Scientist: The target is a DUF2528 family protein from Burkholderia: MKKIYELTYADGYRMKVEIDHSIMTDEQLHEINSFWGGAASRAARDGVLNAVLMMFCTTFMDACIEFMDPVAAFDKGDIEGWPPISGTHGIRVVDFEPFDFEPENVDVREVM

The starting minibinder is: MDFERGEREGMELFRSLLREGISAEEAIKRVADFLKAFFAPDVKTPREDLEVRQFEYRVKLKMLRELEAQ

Colleague: Every structure here is modelled, and every verdict on binding is a prediction from that model, not a measurement.

Scientist: What does the binder mutation E25I do?

Colleague: It is expected to give a much weaker binder. Glutamate and isoleucine both rest against target M68, and binder K29 gains contact with target E66, so the contacts don't explain the drop. The starting design remains the template.

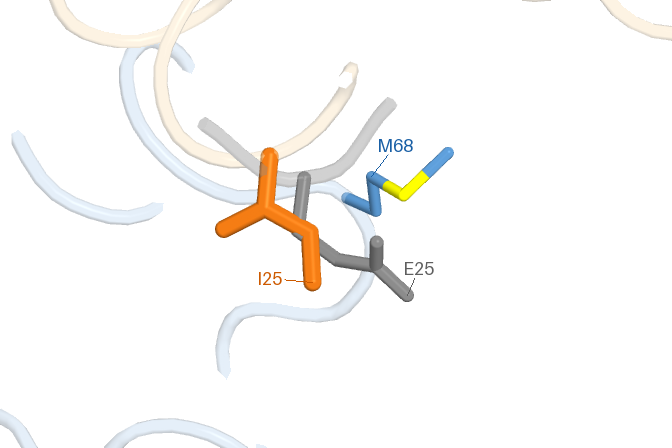
E25I beside target M68, with the old side chain gray, the new one orange and the target blue. Here and below, any dashes link polar atoms that lie close in one sampled model; the text follows the consensus of the predictions, so the two can differ.

Scientist: And P46V?

Colleague: Predicted binding is about the same, so proline stays. Valine settles against target Y9 and A10, which proline only grazes, but binder R47 loses its hydrogen bond to the A10 backbone. The two effects may cancel.

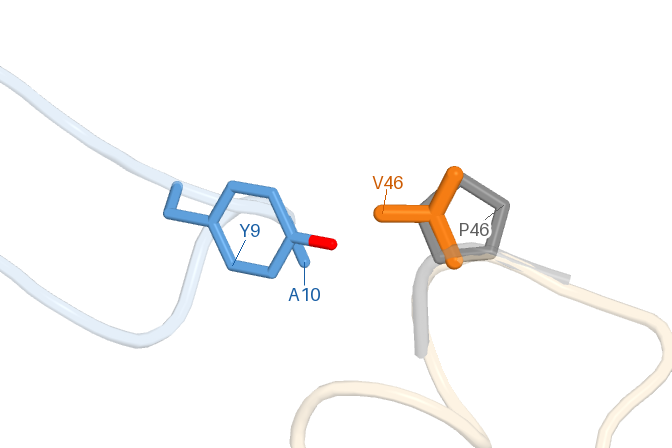
P46V with target Y9 and A10.

Scientist: What about E25M/I28R?

Colleague: A much weaker binder is expected. Both original residues lie against target M68, whereas this candidate has no reliable bound arrangement. Arginine's charge may suit that greasy methionine poorly, though either mutation could be responsible.

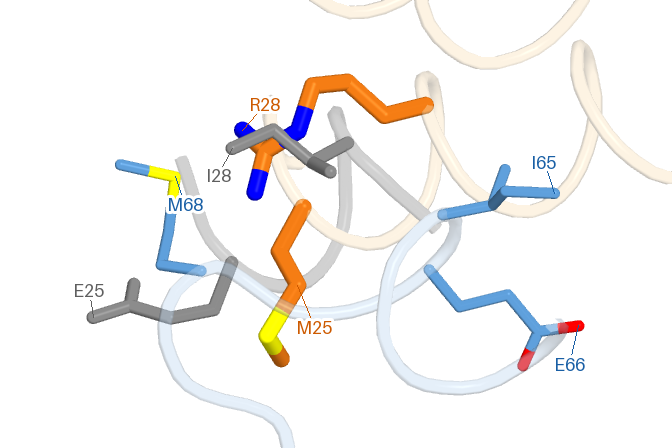
E25M/I28R near target I65, E66 and M68.

Scientist: How does L67Y fare?

Colleague: It is expected to bind about as well as the template, which stays. The larger tyrosine leans on target M68, where leucine hardly reaches, but that brings no clear benefit.

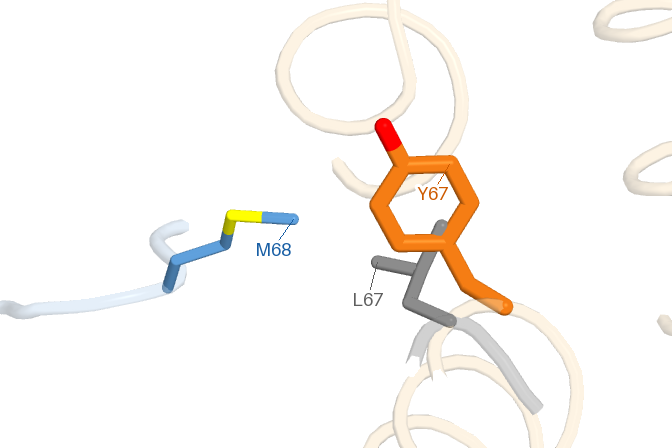
L67Y next to target M68.

Scientist: And E56Q/L67W?

Colleague: This candidate is expected to be a stronger binder and becomes the template. Glutamine keeps the contact with target I65 while shedding a negative charge, plausibly helpful on an acidic surface, and tryptophan reaches target M68. Binder D33 also stops crowding the like-charged target E66, though binder A32 loses target I65 and binder K60 loses target M68. Neither mutation can take sole credit.

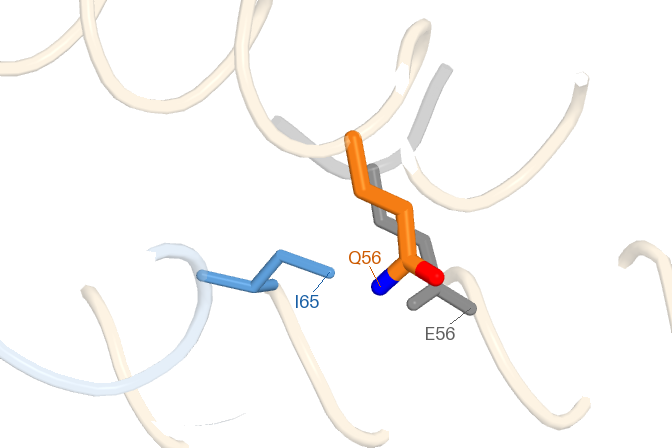
E56Q alongside target I65.

Scientist: What happens with I28H/R53K?

Colleague: The prediction is a weaker binder, so neither is kept. Histidine retains target M68 and adds F67 and hydrogen bonds to the backbone of I65 and E66, while lysine preserves the salt bridge to target D62. However, binder K60 shifts its packing from target C64 and I65 to M68, and binder Y57 loses C64. Those disturbances may outweigh the gains.

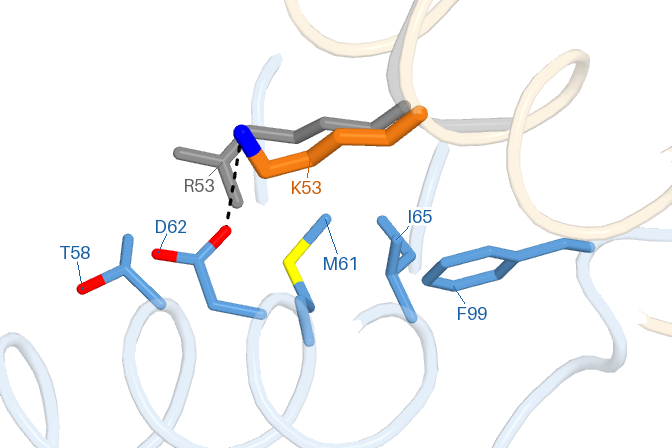
R53K among target M61, D62 and I65.

Scientist: And I28K/L50F?

Colleague: That pair is expected to bind much more weakly, and no convincing complex emerges. In the template, I28 touches target M68, and L50 nestles against target Y9, A10, G12 and Y13. Added charge at one site or added bulk at the other could spoil the fit.

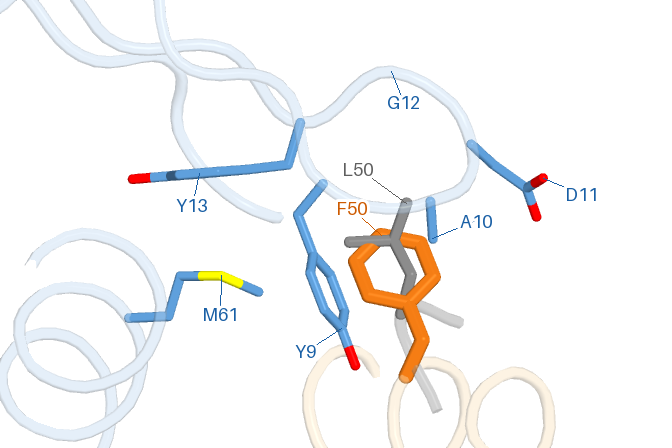
L50F with target Y9, A10, G12 and Y13.

Scientist: What does L50K do?

Colleague: It too is predicted to be a much weaker binder. Lysine keeps target Y9 and A10 but gives up G12 and Y13. Leucine's branched, nonpolar shape probably fills this spot better, without the cost of burying a charge.

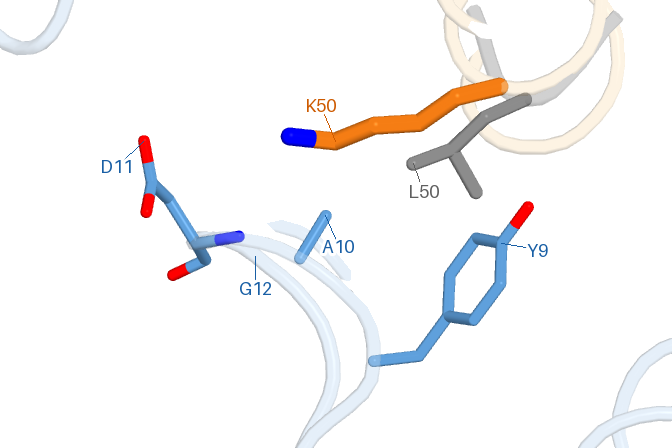
L50K near target Y9, A10 and G12, with the old binder laid onto the new pose.

Scientist: How about A32G/L61S?

Colleague: Expect a weaker binder. Glycine loses alanine's contact with target E66, while neither leucine nor serine at binder position 61 steadily touches the target. Both replacements are also poorer helix formers, which may contribute.

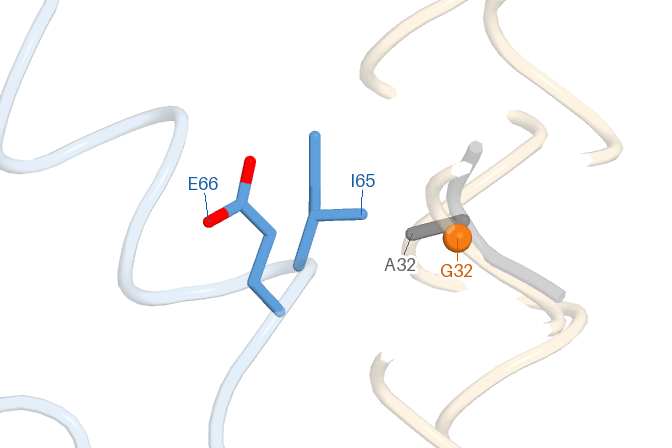
A32G beside target I65 and E66.

Scientist: And K29I/Q54Y?

Colleague: Binding is predicted to weaken. Tyrosine keeps target F99 and adds P98, but isoleucine only brushes target F67, where lysine rests. Binder D33 also comes close to target E66 again. Losing a positive charge near these acids may hurt, though the mutations aren't separated.

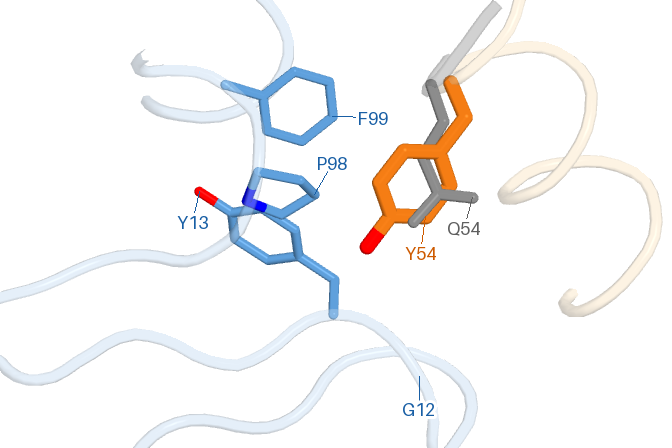
Q54Y with target P98 and F99.

Scientist: What comes of Y57D?

Colleague: A much weaker binder is the expectation. The tyrosine ring lies against target C64 and F99, and with aspartate the binder cannot be placed reliably. Trading a broad ring for a short acid probably removes packing and adds repulsion near target D100.

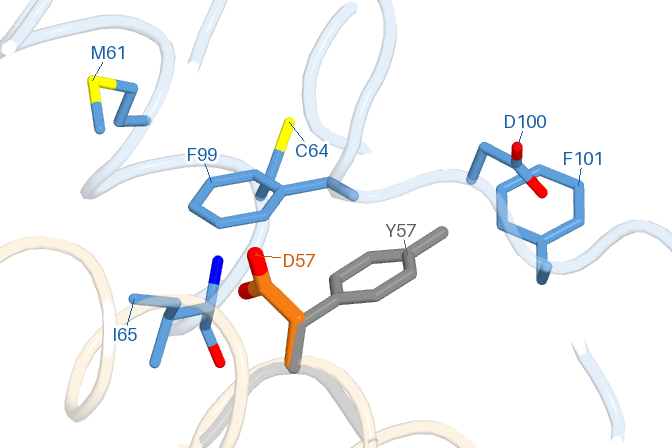
Y57D laid onto the template's pose, near target C64, F99 and D100.

Scientist: And K60V?

Colleague: This is also expected to bind far more weakly, with its position on the target uncertain. Lysine packs along target C64 and I65 and hydrogen bonds to the backbone of C64 and F67, at the end of a helix. Valine has neither the reach nor the amino group, which likely explains the loss.

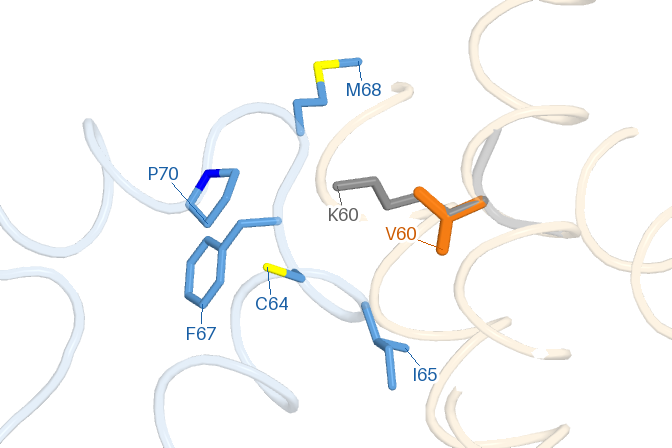
K60V laid onto the template's pose, near target C64, I65 and F67.

Scientist: What about R47K?

Colleague: Predicted binding hardly moves, and arginine stays. It only skims target A10 and D11, and lysine skims A10, so a swap that preserves charge seems to have little to disturb.

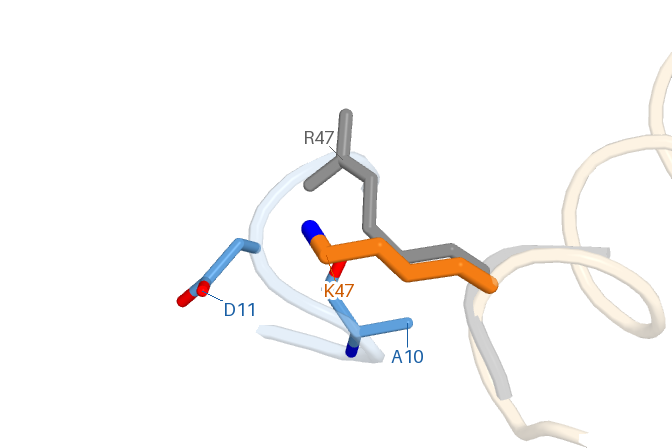
R47K beside target A10 and D11.

Scientist: How does E25A/Y57A do?

Colleague: It is expected to be a weaker binder. Binder A25 still touches target M68, while binder A57 keeps target F99 but loses C64. The missing ring is a plausible cause, although position 25 may contribute too.

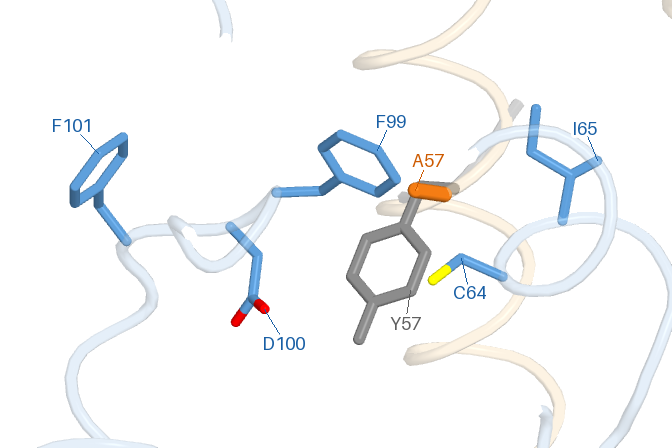
Y57A with target C64, I65 and F99.

Scientist: And Q54N/L61R?

Colleague: No real change in binding is expected, so the template stands. Asparagine exchanges glutamine's contact with target F99 for F101, and arginine, like leucine, finds no lasting partner on the target.

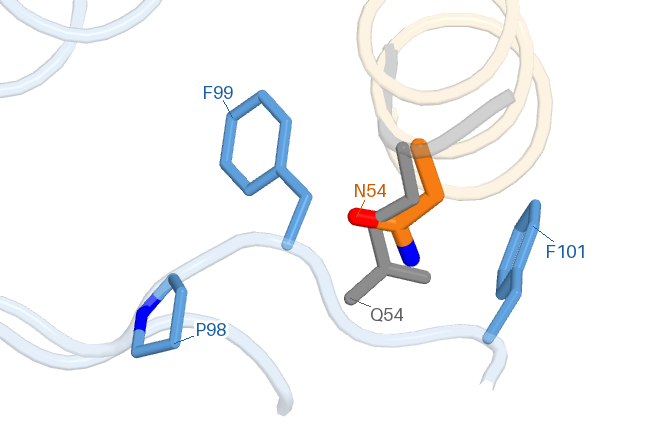
Q54N near target P98, F99 and F101.

Scientist: What does R53Y do?

Colleague: It is expected to make a stronger binder, and it becomes the template. Arginine forms a salt bridge with target D62 and touches I65. Tyrosine hydrogen bonds to D62 and spreads across target M61, I65 and F99. Binder K36 now forms salt bridges with target D62 and E66. These gains appear to outweigh binder Y57 losing target C64 and binder D33 nearing target E66.

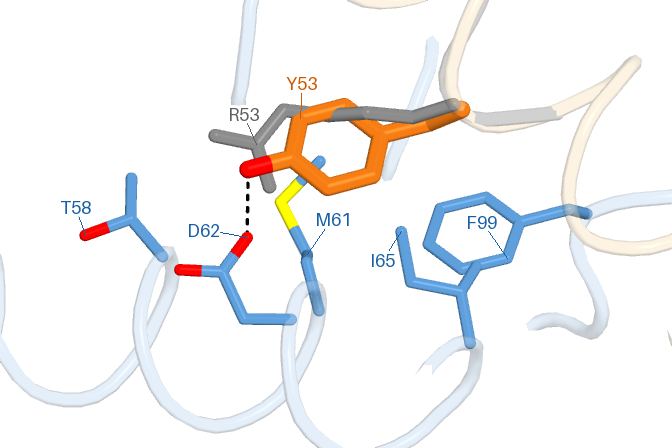
R53Y among target M61, D62, I65 and F99.

Scientist: Which candidate is best overall?

Colleague: The one carrying R53Y/E56Q/L67W, expected to be a much stronger binder than the starting design: MDFERGEREGMELFRSLLREGISAEEAIKRVADFLKAFFAPDVKTPREDLEVYQFQYRVKLKMLREWEAQ

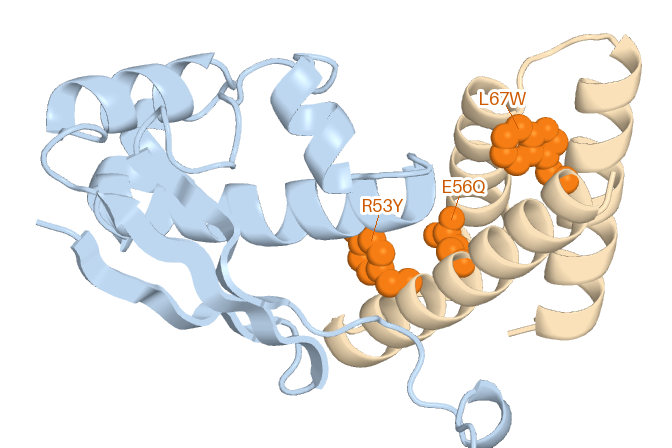
The final complex, with the target pale blue, the binder pale orange and R53Y/E56Q/L67W as orange spheres.

Scientist: So what does this target want from a binder?

Colleague: The predictions favor nonpolar packing supported by well-placed polar groups. On the binder, that means leucine at 50 against the target's Y9 to Y13 stretch, tyrosines at 53 and 57 around target F99, and lysine at 60 reaching the backbone of target C64 and F67. Binder E25, I28, L64 and W67 surround target M68, with W67 favored together with a neutral Q56 on target I65. Binder K36 complements the acidic target D62 and E66.

They disfavor a charge at binder position 50 or 57, a short nonpolar side chain at 60, and isoleucine in place of E25. Replacing I28 or putting glycine at 32 also looks risky, though that evidence comes only from paired mutations.